# Designing a minibinder for a DUF5680 domain-containing protein

Target, a DUF5680 domain-containing protein: MSYKDLPKNVLAHFLNVANKSTYANKDAPKVESSRLKSEDYHFEKDGLIYHDTYFGVRDFIGEEIVYQDEKPSWGANYYGFILDEGIDEKEVYGFLRKALIQEYERSVPVRGPRKFVASDWEYRFSIDGDLVRFVGKEEILFNGKIVYRCFVHGGYIQ

Starting binder: GPRDEDEEDDELIDRLDEEIEEYEEILDELEEAIDDIEEALEYMAPRIKNPSDAERYAELERQLEAVKAAYRAVLDPLNEASVARWLIARRQ

All structures and binding effects described here were computed, and none was measured.

## Step 1: I34T and L87F

With I34T and L87F, the complex was predicted to be less stable. Ile34, in the binder's first helix, had grazed target Arg106, while Leu87, in the second, had no steady partner. The variant could not be placed reliably, leaving the cause unclear, and the starting design remained the reference.

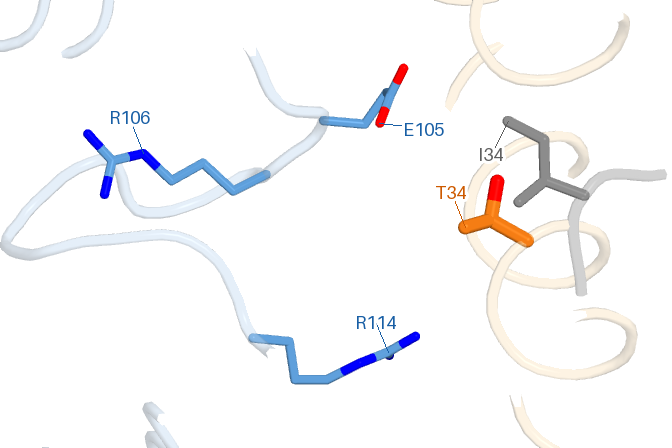
I34T near target Glu105, Arg106 and Arg114, with the old side chain gray, the new one orange and target residues blue. Dashes in these pictures mark polar contacts in a single prediction; the text follows the consensus of the predictions, so the two can differ.

## Step 2: E38Y

The E38Y variant was predicted to bind better. In the first helix, Glu38 had only brushed target Arg106, whereas tyrosine packed against target Glu105 and hydrogen-bonded to it. Replacing an acid with a hydrogen-bond donor probably suited this acidic neighbor. Although binder Glu31 lost its packing on Arg106, this became the reference.

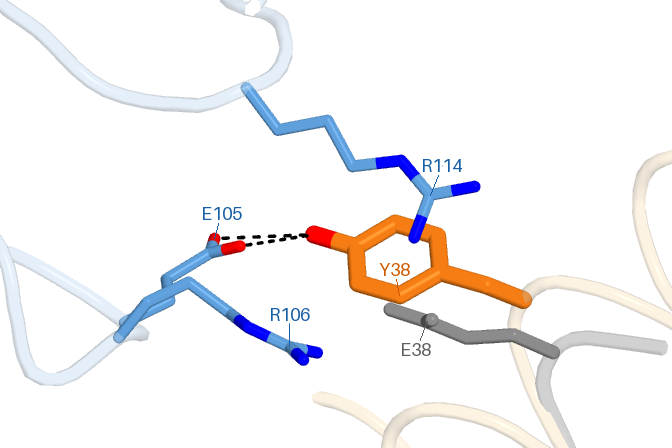
E38Y with target Glu105, Arg106 and Arg114.

## Step 3: L78N and R90Y

For L78N with R90Y, the computed verdict was a large loss. In the second helix, Leu78 had skimmed target Asn9, and Arg90 had formed a salt bridge with target Asp69. No dependable pose emerged. Tyrosine cannot supply that charge pairing, a plausible cause, but either swap could have contributed. Both were dropped.

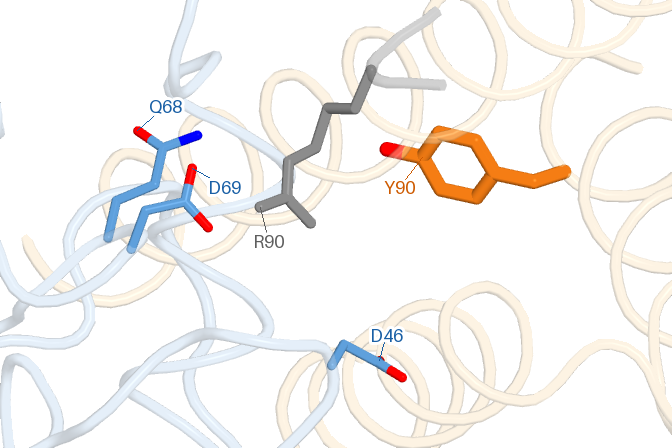
R90Y, overlaid on the earlier design's pose, with target Asp46, Gln68 and Asp69.

## Step 4: D4E

Given D4E, the modelled complex was about as stable as before. Neither acid, near the binder's N-terminus, made lasting contact with the target, and the reference stood.

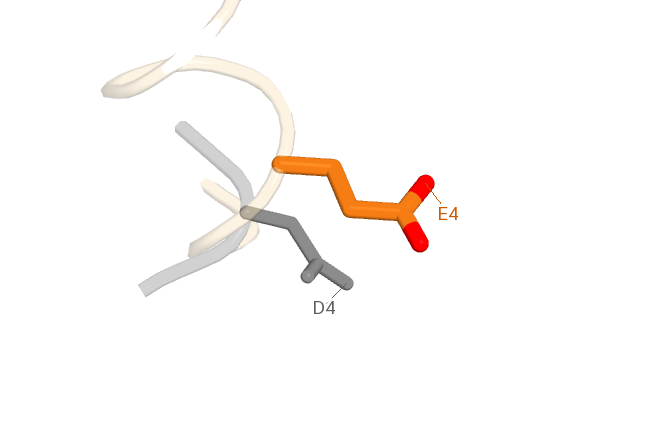
D4E, with no target residue close enough to draw.

## Step 5: W86L

The W86L variant was expected to bind far worse. Trp86, late in the second helix, had hydrogen-bonded to the backbone of target Asp5 and packed against Leu6, Pro7, Val10 and Leu48. Leucine lacks both the indole NH and the broad ring, which probably explains why no convincing pose remained. Tryptophan stayed.

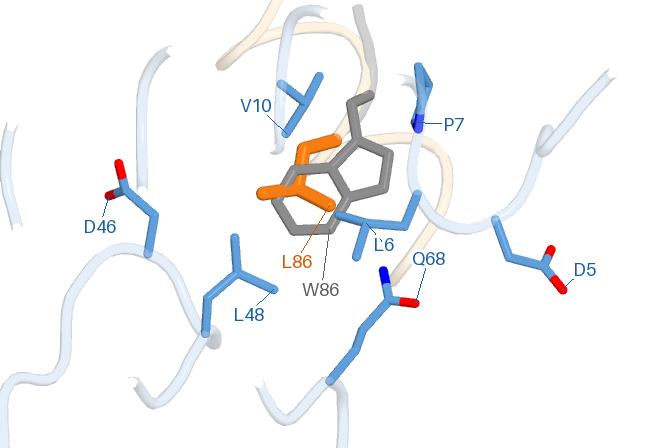
W86L with target Asp5, Leu6, Pro7, Val10, Asp46, Leu48 and Gln68.

## Step 6: D35N

For D35N, the predicted verdict was a large gain. Asp35, in the first helix, had only grazed target Arg114, and asparagine hydrogen-bonded to it. Binder Glu31 also regained its packing on target Arg106, and binder Arg72 formed a salt bridge with target Glu105. Shedding a charge from this acidic helix may have mattered more than the new hydrogen bond. This became the reference.

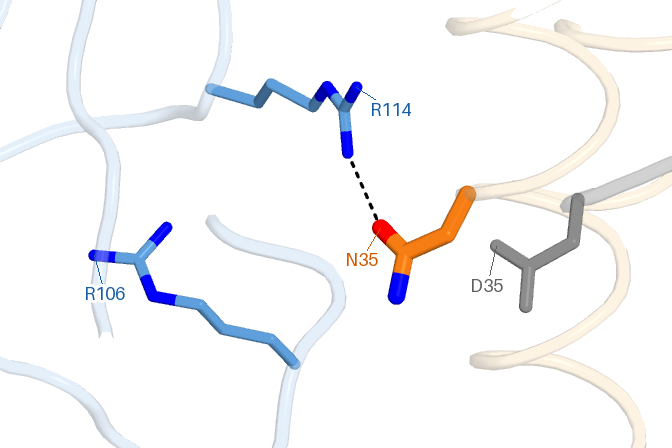
D35N with target Arg106 and Arg114.

## Step 7: S82T

With S82T, the complex was predicted to be much less stable. Ser82, in the second helix, had lightly touched target Asn9 and Val10, and the variant had no reliable pose. Threonine branches right beside the backbone, which may have been awkward at this spot. Serine was retained.

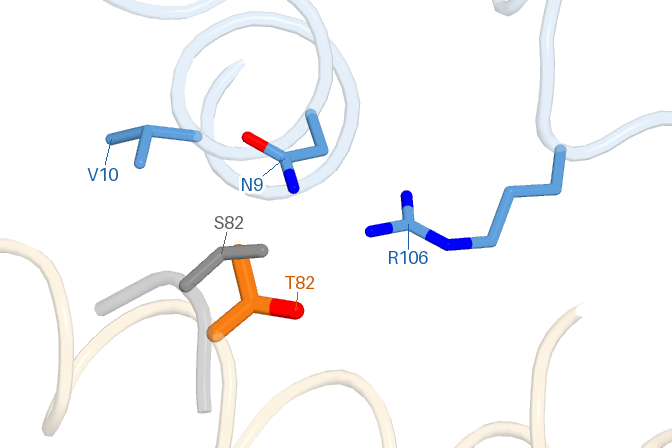
S82T with target Asn9, Val10 and Arg106.

## Step 8: E24K and L78Q

The variant carrying E24K and L78Q bound worse in the prediction. Binder Glu24 had hydrogen-bonded to target Asn9, but lysine made no steady contact. Binder Leu78 had by now packed on the same asparagine, which glutamine scarcely reached. Both swaps loosened contact with Asn9, a likely explanation, and neither was kept.

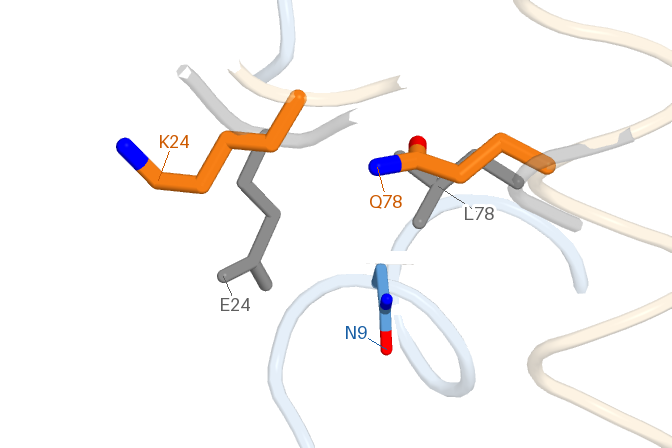
L78Q and E24K with target Asn9.

## Step 9: K68L and S82N

The computed verdict on K68L with S82N was a loss. Binder Lys68 had packed on target Glu105, whereas leucine lay against Tyr104. Binder Asn82 packed on target Asn9 and hydrogen-bonded to it, going beyond serine's light touch.

The pose shifted, however. Binder Leu27 met target Arg106, and binder Asp28 and Glu31 formed salt bridges to it, while the Glu24 hydrogen bond and the packing by Glu31 and Ile34 disappeared. The new contacts apparently did not compensate, and the reference stood.

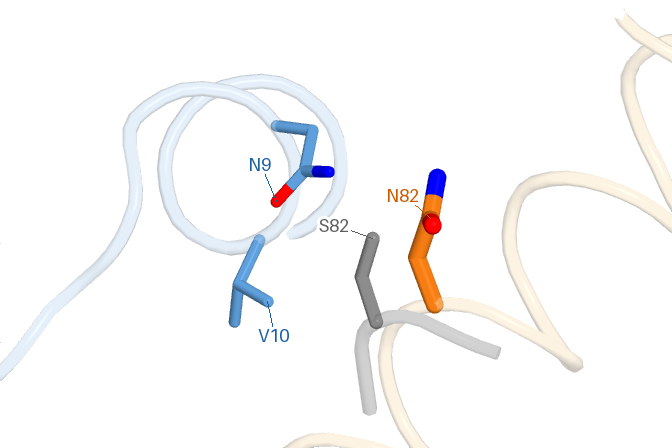
S82N with target Asn9 and Val10.

## Step 10: E31I and L78Y

With E31I and L78Y, the modelled complex was less stable. Binder position 31 traded packing on target Arg106 for packing on Glu105. Binder Tyr78 kept leucine's packing on target Asn9 and added a hydrogen bond, as did Ser82, but Glu24 lost its own. These contacts did not clearly explain the loss, and both swaps were discarded.

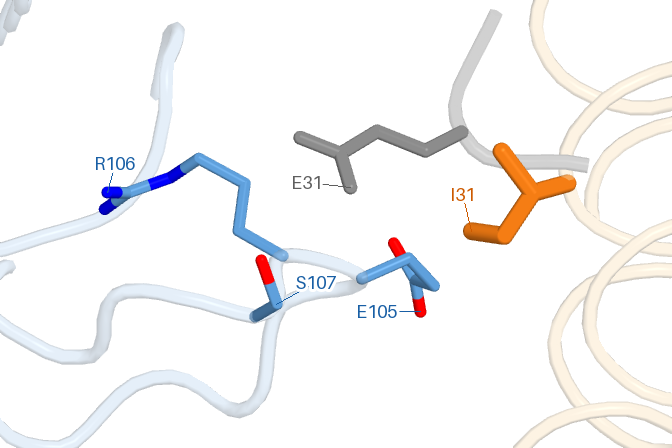
E31I with target Glu105, Arg106 and Ser107.

## Step 11: A45E and Y71F

The variant with A45E and Y71F was predicted to bind better. In the first helix, Ala45 had no steady partner, but glutamate formed a salt bridge with target Lys115. In the second, Phe71 preserved tyrosine's packing on target Glu105 and Arg106 while giving up a hydrogen bond to the Arg106 backbone.

Binder Tyr38 and Lys68 recovered interactions with Glu105, while Ile34 and Arg72 lost theirs and Asn35 lost its bond to Arg114. The new charge pair may have helped, but the swaps were not tested separately. Both entered the reference.

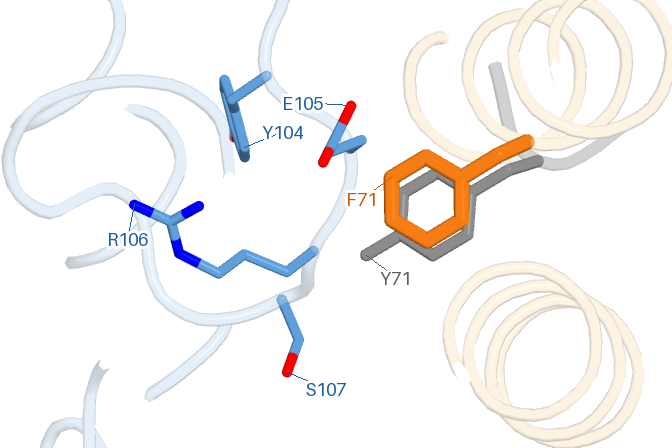
Y71F with target Tyr104, Glu105, Arg106 and Ser107.

## Step 12: N35I

For N35I, the computed verdict was neutral. Both side chains only brushed target Arg114. Binder Ile34 regained packing on target Glu105, while Leu75 lost it on Tyr104. That isoleucine served equally well suggested that being uncharged mattered more here than hydrogen bonding. Asn35 stayed.

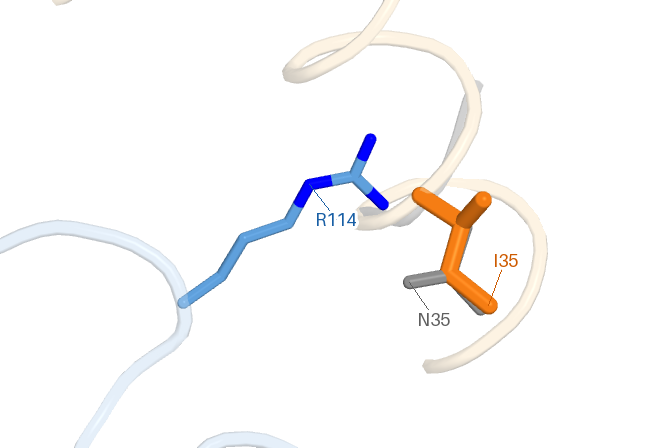
N35I with target Arg114.

## Step 13: L27V and N79G

With L27V and N79G, the complex was predicted to be more stable. Neither leucine nor valine at binder position 27 held a steady contact. Binder Asn79 had packed on target His13 and hydrogen-bonded to it, whereas glycine barely reached it. Again Ile34 gained packing and Leu75 lost it. The contacts did not account for the improvement, but the pair became the reference.

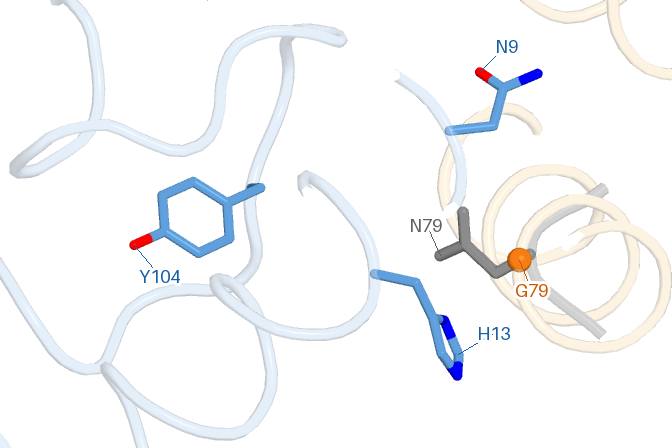
N79G with target Asn9, His13 and Tyr104.

## Step 14: E31N and Y38S

The variant with E31N and Y38S was expected to bind far worse. Binder Glu31 had by now packed on target Arg106 and Ser107, hydrogen-bonding to the serine's backbone and side chain; asparagine merely grazed Glu105 and Arg106. Binder Ser38 kept tyrosine's packing on target Arg114 but lost its hold on Glu105. Ile34 and Phe71 also lost some packing. The shorter side chains probably could not reach across this loop, and neither was kept.

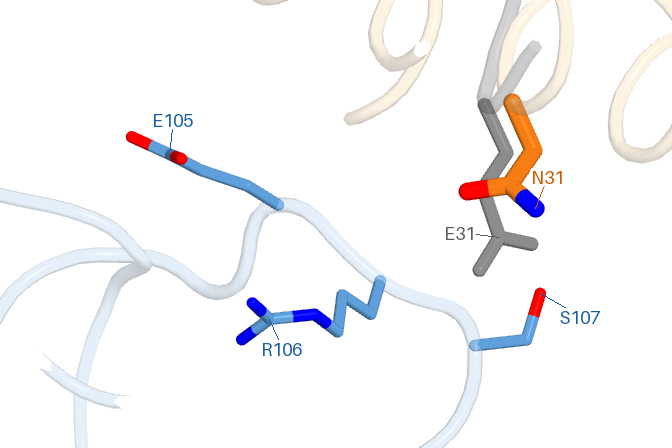
E31N with target Glu105, Arg106 and Ser107.

## Step 15: E31L and F71A

The predicted verdict on E31L with F71A was a large loss. Binder Leu31 packed on target Glu105 but could not reproduce glutamate's hydrogen bonds to Ser107. Binder Phe71 had lain against target Tyr104, Glu105 and Arg106, where alanine made no steady contact, and Tyr38 lost its packing on Glu105. An Asn35 bond to target Arg114 and Leu75 packing on Arg106 apparently could not make up for this. The reference stood.

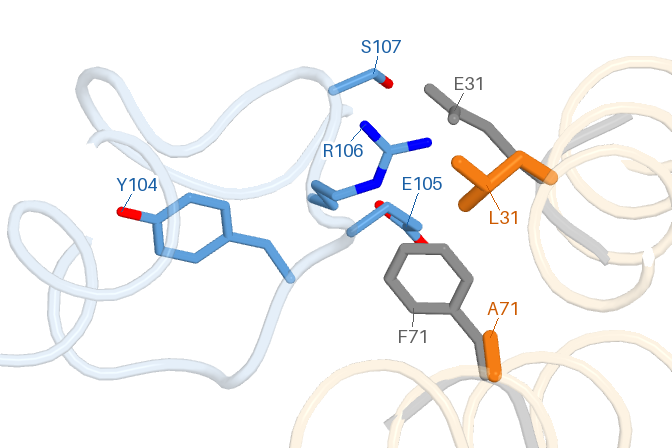
E31L and F71A with target Tyr104, Glu105, Arg106 and Ser107.

## Step 16: V83T

Given V83T, the computed stability was about the same. Binder Val83 had packed on target His13, while the similarly shaped threonine lightly touched Val10, His13 and Asp46. New packing of binder Leu87 on Asp46 may have offset the looser fit. Valine stayed.

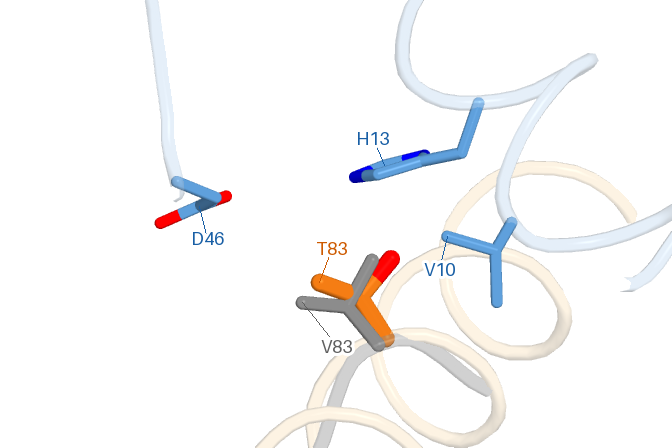
V83T with target Val10, His13 and Asp46.

## Step 17: R3E

The R3E variant was predicted to bind about equally well. Neither side chain at this N-terminal binder position engaged the target steadily, and the charge reversal was not kept.

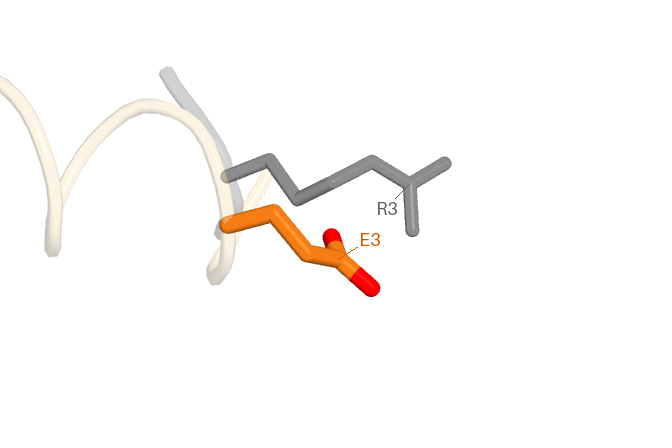
R3E, with no target residue near enough to show.

## The final design

The best design came from step 13 and carried L27V, D35N, E38Y, A45E, Y71F and N79G. It had a confidently modelled interface and was predicted to bind far better than the start.

Final binder: GPRDEDEEDDELIDRLDEEIEEYEEIVDELEEAINDIYEALEYMEPRIKNPSDAERYAELERQLEAVKAAFRAVLDPLGEASVARWLIARRQ

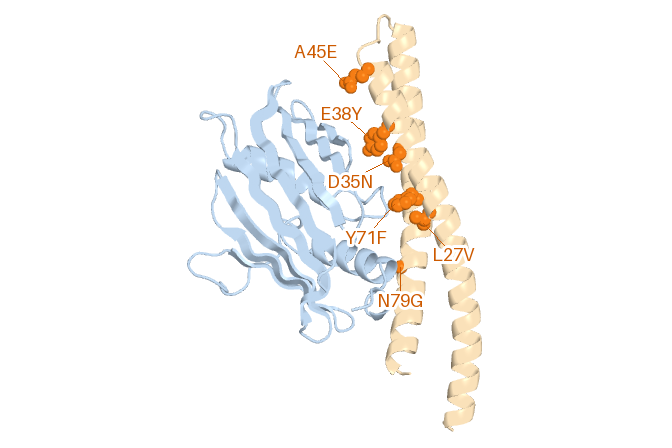
The final complex, with the target pale blue, the binder pale orange and the side chains changed from the start as orange spheres.

## What this target wants

Along the target's Glu103–Ser107 loop, the predictions favored aromatic rings at binder positions 38 and 71, with a hydrogen-bond donor at 38 for Glu105. Binder Ile34, Lys68 and Arg72 added packing, Lys68 also supplied a salt bridge, and Glu31 hydrogen-bonded to Ser107. Nearby, they favored an uncharged residue at 35, with binder Glu42 and Glu45 pairing with target Arg114 and Lys115, and binder Tyr57 hydrogen-bonding to that lysine.

At the target's N-terminal patch, they favored binder Trp86 against Pro7, Val10 and Leu48, flanked by Arg90 pairing with target Asp69. Binder Glu24, Leu78 and Ser82 surrounded target Asn9, while position 83, beside His13, accepted valine or threonine.

The clearest changes to avoid were leucine at 86, threonine at 82 and a return to acids at 35 or 38. Replacing Glu31, Leu78 or Arg90, or removing the ring at 38 or 71, also went with weaker predicted binding, though only in paired swaps that left individual blame uncertain.